Substitutions in a nanobody against KhpA

The target was the bacterial RNA-binding protein KhpA: MEDAMLEFIEQAIKLLVDKPDEVNVDVVETEQRLIYELTVGEGDYGKVIGKQGRNISALRTLVFAINAKEGGKRARLDVID

The starting nanobody, numbered sequentially rather than by an antibody scheme, was: QVQLVESGGGLVQPGGSLRLSCVDSRSLFDIYESNWYRQAPGKERELVAALLDNDFTWYADSVKGRFTISRDNAKNTVYLQMRDLKPEDTAVYYCNLESWFSSADDPWGQGTQVTVSS

In silico complex, binder last:
């Protein structure tokens, strides 16, 4: 399944973490939502969040903007710990 | 049970203003994203405004500069302030709130009718 949002999230996170080979993004679809579930390798969770949450906040903002412009179900980015 | 109620619609002349309200019986503390949609007769429902919890907003081009989405956590309410209304804004308006902790999709509410006519 081609999913440009999934690829965007995956590639952005791979650039932020120490273990890019352990990055995984799954999509969970409900009736009203698309949930992008991100997992990362041990020790990388803090790299995804970033200082004061700045990395995850920026990524969520871009996911929000891209999804809103494209339409369809509302997307949400969850970081699975 | 009643979970989400839109209100504040009505009949207004072109150029007029209305403020829509969206009240949810659940707390807004954990709302990830707040959205307003509209649906005109015979058309698909379309997103017109969205608010991410960090105050980032998005607006459809057709309403940009005229509509403002906001929230008041103390009143557990999300608003859509509409200004310079045009006949093409005539629609039923629905809100949709996304929570981090919601276990299931919420059904759409009845919405609130906005009619703009001279």
């Amino acid at each position: 399944m081609e999913d440009a949002m999934l690829e965007f999230i995956e590639q952005a996170i791979k650039l932020l973490v120490d273990k890019p080979d352990e990055v995984n993004v799954d999509v969970v679809e409900t009736e009203q939502r698309l949930i992008y579930e991100l997992t990362v390798g041990e020790g990388d969770y803090g790299k995804v969040i970033g200082k004061q949450g700045r990395n995850i906040s920026a990524l969520r903002t871009l996911v929000f903007a891209i999804n809103a412009k494209e339409g369809g179900k509302r997307a949400r980015l969850d970081v699975i710990d | 049970q009643v979970q989400l109620v839109e209100s504040g619609g009505g009949l207004v002349q072109p150029g007029g203003s209305l403020r829509l309200s969206c009240v949810d019986s659940r707390s807004l503390f954990d709302i990830y994203e707040s959205n307003w949609y509209r649906q005109a007769p015979g058309k698909e429902r379309e997103l017109v405004a969205a608010l991410l919890d960090n105050d980032f907003t998005w607006y459809a081009d057709s309403v940009k500069g005229r509509f403002t989405i906001s929230r008041d956590n103390a009143k557990n309410t999300v608003y859509l302030q509409m200004r310079d209304l045009k006949p093409e804004d005539t629609a039923v308006y629905y809100c949709n709130l996304e929570s981090w902790f919601s276990s299931a999709d919420d059904p759409w509410g009845q919405g609130t009718q906005v009619t703009v006519s001279s």

All structures and binding outcomes here were predictions from a modeled interface, not measurements.

1. The first mutant was N54F/S103N. Binder N54, in CDR2, hydrogen-bonded to target S57 and T61, while S103, in CDR3, had no lasting contact. The resulting nanobody was predicted to be a far looser binder than the starting design, which remained the running best. It could not be placed reliably on the target, and neither substitution could be singled out.

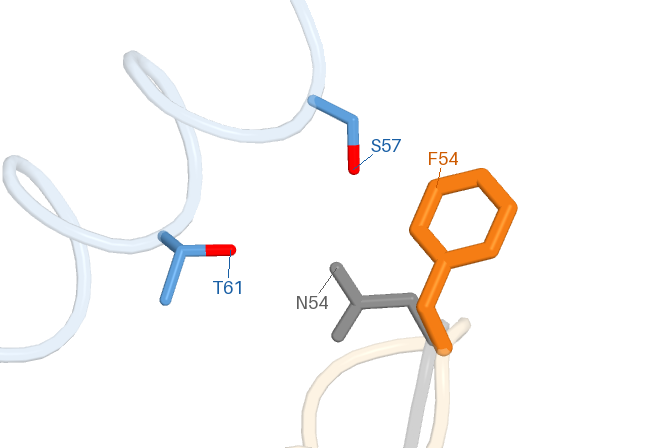
N54F is drawn on the earlier pose with target S57 and T61, the old side chain in gray, the new in orange and the target residues in blue. The close-ups each come from a single predicted structure, whose polar contacts are dashed; the text follows the consensus of the predictions, so the two can differ.

2. D30S/S102N changed one residue each in CDR1 and CDR3, neither in regular contact with KhpA. Next to the running best, this mutant was predicted to bind about equally well, and it was not kept. N102 grazed target R76, and binder D53 gained a hydrogen bond to target S57. Both positions apparently tolerated small polar replacements.

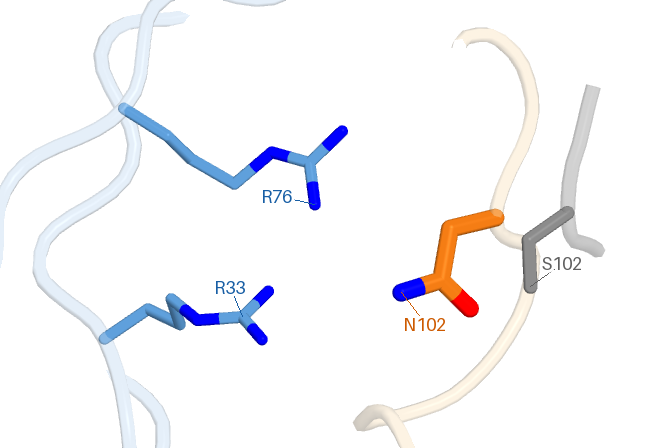
S102N is shown with target R33 and R76.

3. S99N/D105G lay within CDR3. S99 only brushed target R76, whereas D105 hydrogen-bonded to target T30 and the Q32 backbone and formed a salt bridge with R33. Grafting the pair onto the running best loosened its predicted grip. No dependable pose emerged, though losing the well-connected aspartate was a plausible cause.

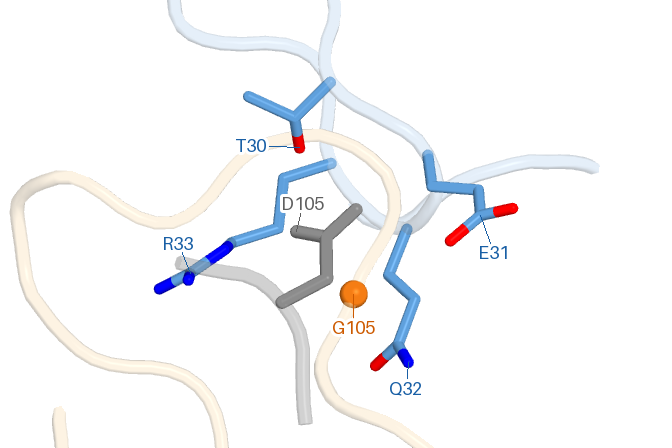
D105G is drawn on the earlier pose with target T30, E31, Q32 and R33.

4. N54F/F101G replaced the asparagine bonded to target S57 and T61, along with a CDR3 phenylalanine that had no regular partner. This pair improved predicted binding and became the running best. F54 lay against target S57 and A58, binder D53 bonded to S57, and binder W100 reached target I49. Since mutant 1 also carried N54F, the companion substitution mattered: S103N may have hurt, F101G may have helped, or both.

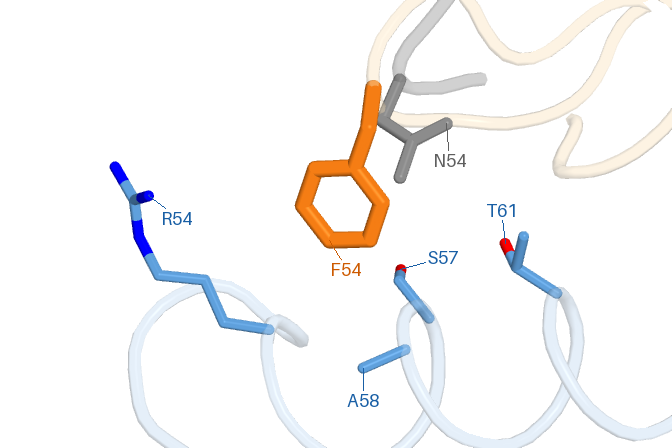
N54F is shown with target R54, S57, A58 and T61.

5. Next came Y32P/S102N/A104P. In the running best, CDR1 residue Y32 rested on target R60, binder S102 hydrogen-bonded to target R76, and binder A104 sat against target R33, I35 and R76. In this mutant, the modeled bond with the target was far weaker. All three new residues made only glancing contact. Proline restricts the backbone and lacks an amide hydrogen, so two of them may have distorted the loops.

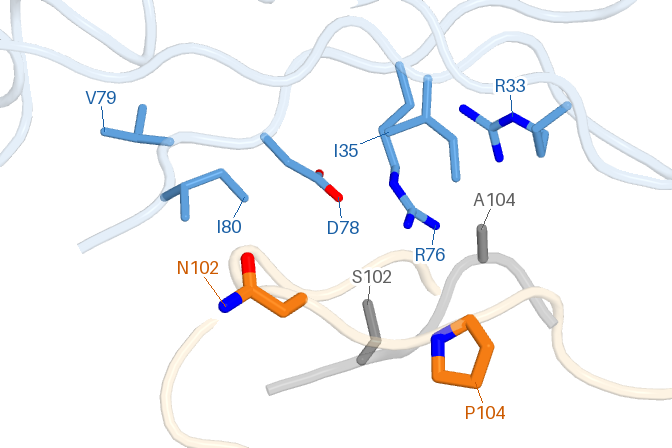
A104P and S102N are shown with target residues including R33, I35, R76 and D78.

6. F29I/Y32D/S99N altered binder F29, which had no stable contact, Y32, which leaned on target R60, and S99, which skimmed target R76. What it did to predicted binding was strengthen it, and all three substitutions were carried forward. The new residues scarcely met KhpA, but the pose shifted: binder E33 gained a salt bridge to target R33, and binder N35 a hydrogen bond to target R74. The benefit was probably indirect.

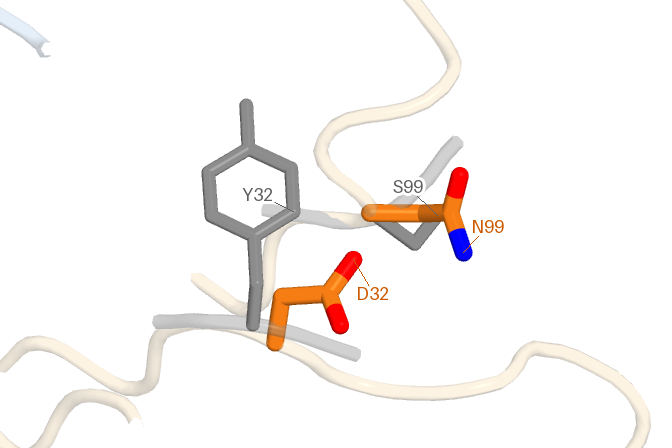
Y32D and S99N are shown with no target residue near enough to draw.

7. D53S/D55G removed two CDR2 aspartates, of which D53 formed a salt bridge with target R60 and D55 had no consistent partner. The result was a tighter predicted binder and the new running best. Neither replacement held a contact, but binder F54 moved from target I49 and Q52 onto S57 and R60, and framework Y37 met target R74. A smaller serine and a flexible glycine may have let the loop settle better.

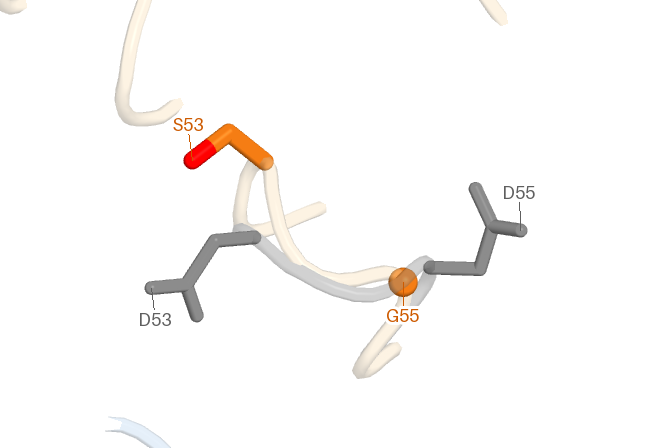
D53S and D55G are shown with no target residue within drawing range.

8. F54W/E98F enlarged the ring lying on target S57 and R60 and replaced the CDR3 glutamate paired with target R33 and R76. Next to the running best, it was predicted to bind far worse. W54 kept its packing and added hydrogen bonds, but F98 merely rested against target R33, and contacts with target R74 were lost. Removing the countercharge to two arginines was probably costly.

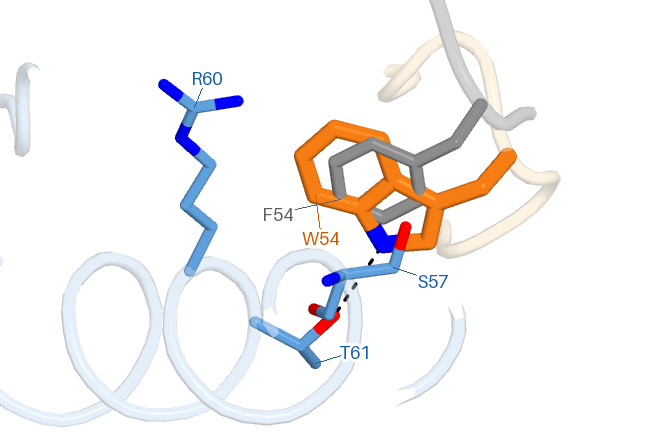
F54W is shown with target S57, R60 and T61.

9. A50M/G101Y enlarged two small residues: A50, in CDR2, touched target F64, and the backbone of binder G101 now hydrogen-bonded to target D78. Adding them to the running best loosened its modeled grip. M50 still met F64, but binder L52 no longer did, and Y101 lost the backbone bond while only grazing target Y45. Either site may have lacked room.

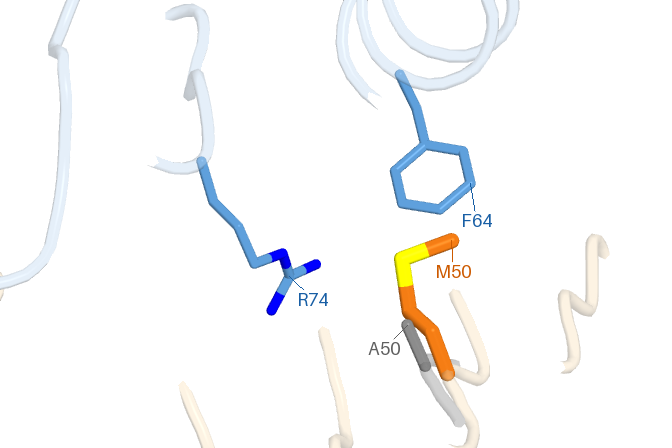
A50M is shown with target F64 and R74.

10. F54N/N99G restored asparagine where phenylalanine covered target S57 and R60, and removed a side chain that brushed target R76. The combination greatly worsened predicted binding. N54 bonded to target T61 and the G99 backbone to R76, but the pose shifted, and binder N35 and Y37 let go of target R74. New polar contacts, including two salt bridges elsewhere, apparently could not replace the earlier arrangement.

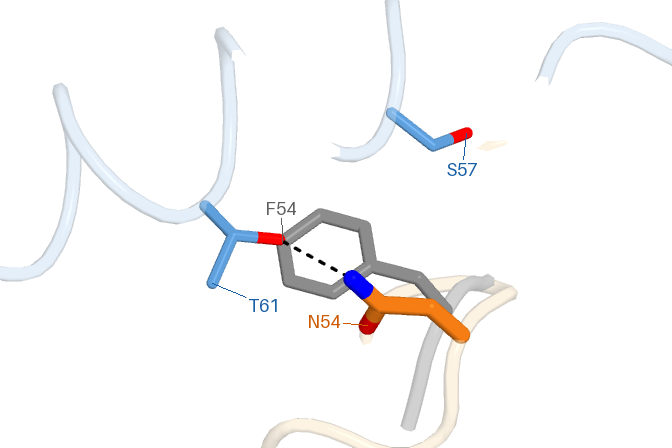
F54N is shown with target S57 and T61.

11. L52G/S102L changed the CDR2 leucine against target F64 and the serine whose backbone bonded to target R76. In this mutant, the computed bond with KhpA was far weaker than in the running best. Its placement was too uncertain to assign contacts. Glycine could have left a hydrophobic gap beside F64, or the new leucine could have crowded CDR3.

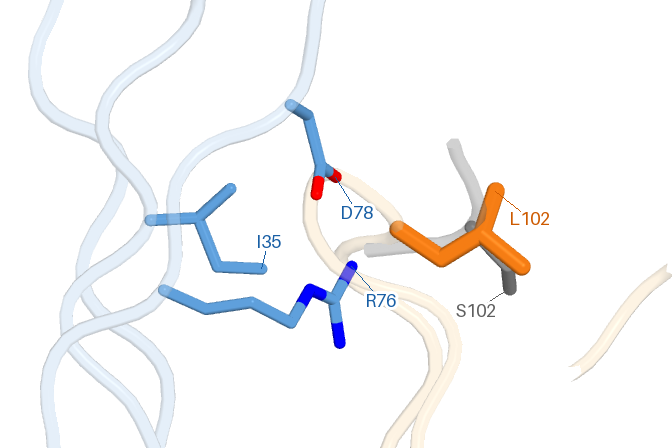
S102L is drawn on the earlier pose with target I35, R76 and D78.

12. E33Q/G101Y/D105H involved binder E33, salt-bridged to target R33 and R74, binder G101, bonded to target D78, and binder D105, which held the target's T30–Q32 loop. What it did to predicted binding was weaken it sharply. In a shifted pose, Q33 met target F64 and R76, Y101 lay on target Y45, and H105 found no lasting partner. Losing two engaged carboxylates likely outweighed the new packing.

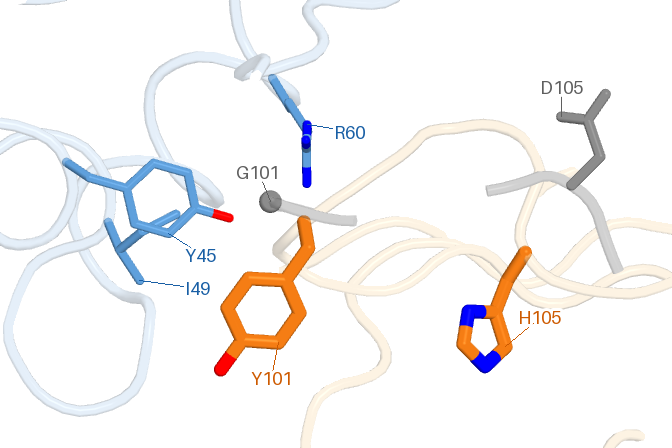
D105H and G101Y are shown with target Y45, I49 and R60.

13. F54W/G101H revisited the phenylalanine on target S57 and R60 and the glycine bonded to target D78. The product was a looser predicted binder than the running best. W54 retained its packing and bonded to target T61, while H101 made no stable contact. As with tyrosine, a side chain at binder position 101 came with loss of the backbone bond, suggesting that glycine fitted better, although tryptophan could also have contributed.

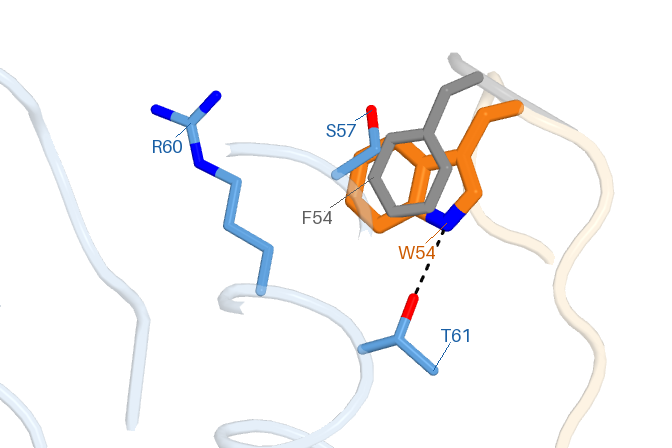
F54W appears alongside target S57, R60 and T61.

14. S102A/D105I put nonpolar side chains in place of the serine contacting target R76 and the aspartate holding the target's T30–Q32 loop. Grafting these onto the running best loosened its expected grip. A102 preserved the backbone bond to R76, whereas I105 kept only packing against Q32. Isoleucine's side chain cannot form hydrogen bonds, making it the likelier cause.

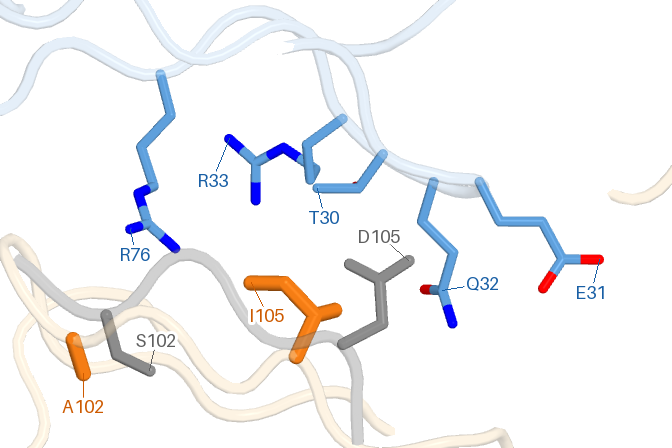
D105I and S102A are shown with target T30, E31, Q32, R33 and R76.

15. L52I/D105E reshaped the leucine on target F64 and lengthened the acid bonded to target T30, E31 and Q32. This pair made predicted binding much worse. I52 touched target T61 and F64, but E105 lost the loop, the pose shifted, and contacts with target R33 and R74 disappeared. Charge alone seemed insufficient at binder position 105, although isoleucine's branching may also have moved the nanobody.

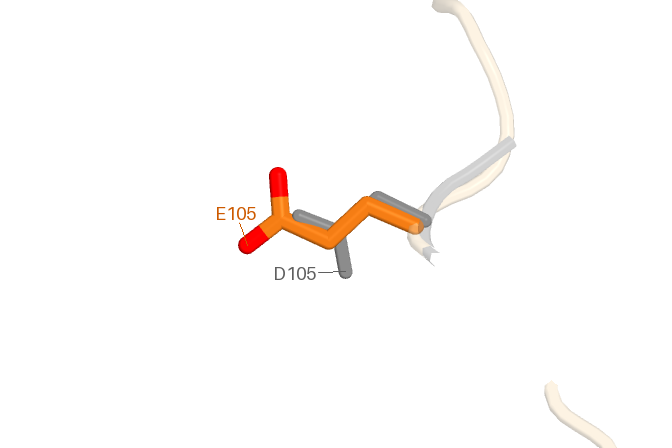
D105E is shown with no target residue close enough to include.

16. F54L/S103A/D106S changed the ring on target S57 and R60, a serine lightly touching target V28, T30, I35 and E37, and a CDR3 aspartate whose backbone bonded to target Q32. Together they greatly worsened modeled binding. L54 met target G53 instead, A103 stayed peripheral, and S106 kept the backbone bond. Lost aromatic packing may have contributed, as may repulsion from binder D105 approaching target E31.

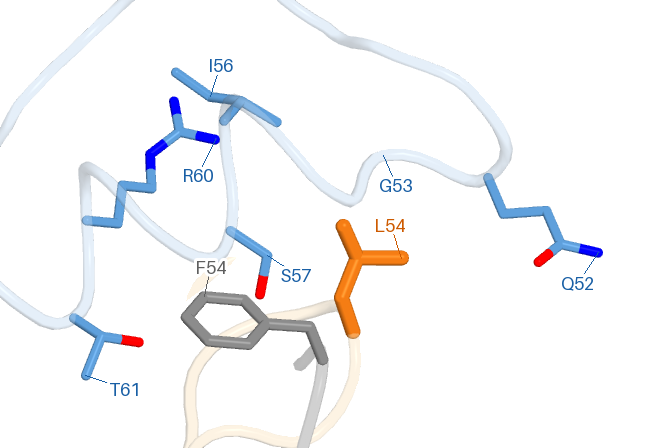
F54L is shown with target residues including G53, S57 and R60.

The best design overall was mutant 7, which carried F29I/Y32D/D53S/N54F/D55G/S99N/F101G and was predicted to bind far better than the start: QVQLVESGGGLVQPGGSLRLSCVDSRSLIDIDESNWYRQAPGKERELVAALLSFGFTWYADSVKGRFTISRDNAKNTVYLQMRDLKPEDTAVYYCNLENWGSSADDPWGQGTQVTVSS

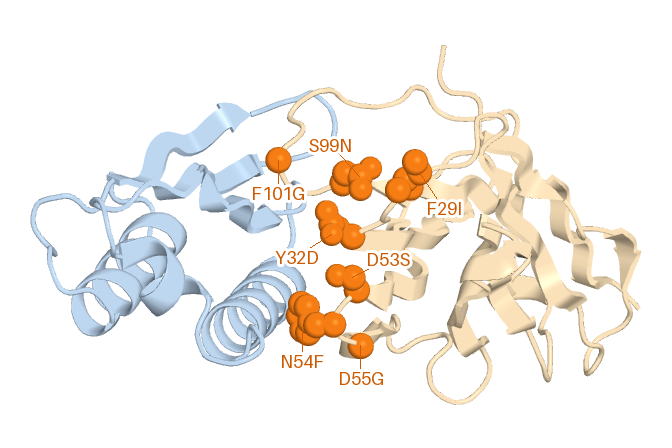
The whole final complex shows the target in pale blue and the binder in pale orange, with side chains that differ from the start as orange spheres.

Because substitutions always came in groups, preferences at single positions remained inferences. The predictions favored a hydrophobic cover for the target's helical surface: binder A50, L52, F56 and W58 around target F64, with binder F54 and W100 against target R60. Once phenylalanine occupied binder position 54, mutants carrying tryptophan, leucine or asparagine there all fared worse.

Beside that patch, the predictions favored acidic and polar partners for the target's arginines. Binder E33 and E98 between them paired with target R33, R74 and R76, while binder N35 and Y37 hydrogen-bonded to R74. In CDR3, they favored glycine at 101 and a small residue at 102, whose backbones bonded to target D78 and R76, and aspartate specifically at 105 for the target's T30–Q32 loop.

The predictions argued against removing those engaged acids, lengthening binder D105, stripping the side chain from binder L52, adding bulk at binder positions 50 and 101, or placing prolines at binder positions 32 and 104. Extra negative charge was not favored everywhere, since CDR2 did better without D53 and D55.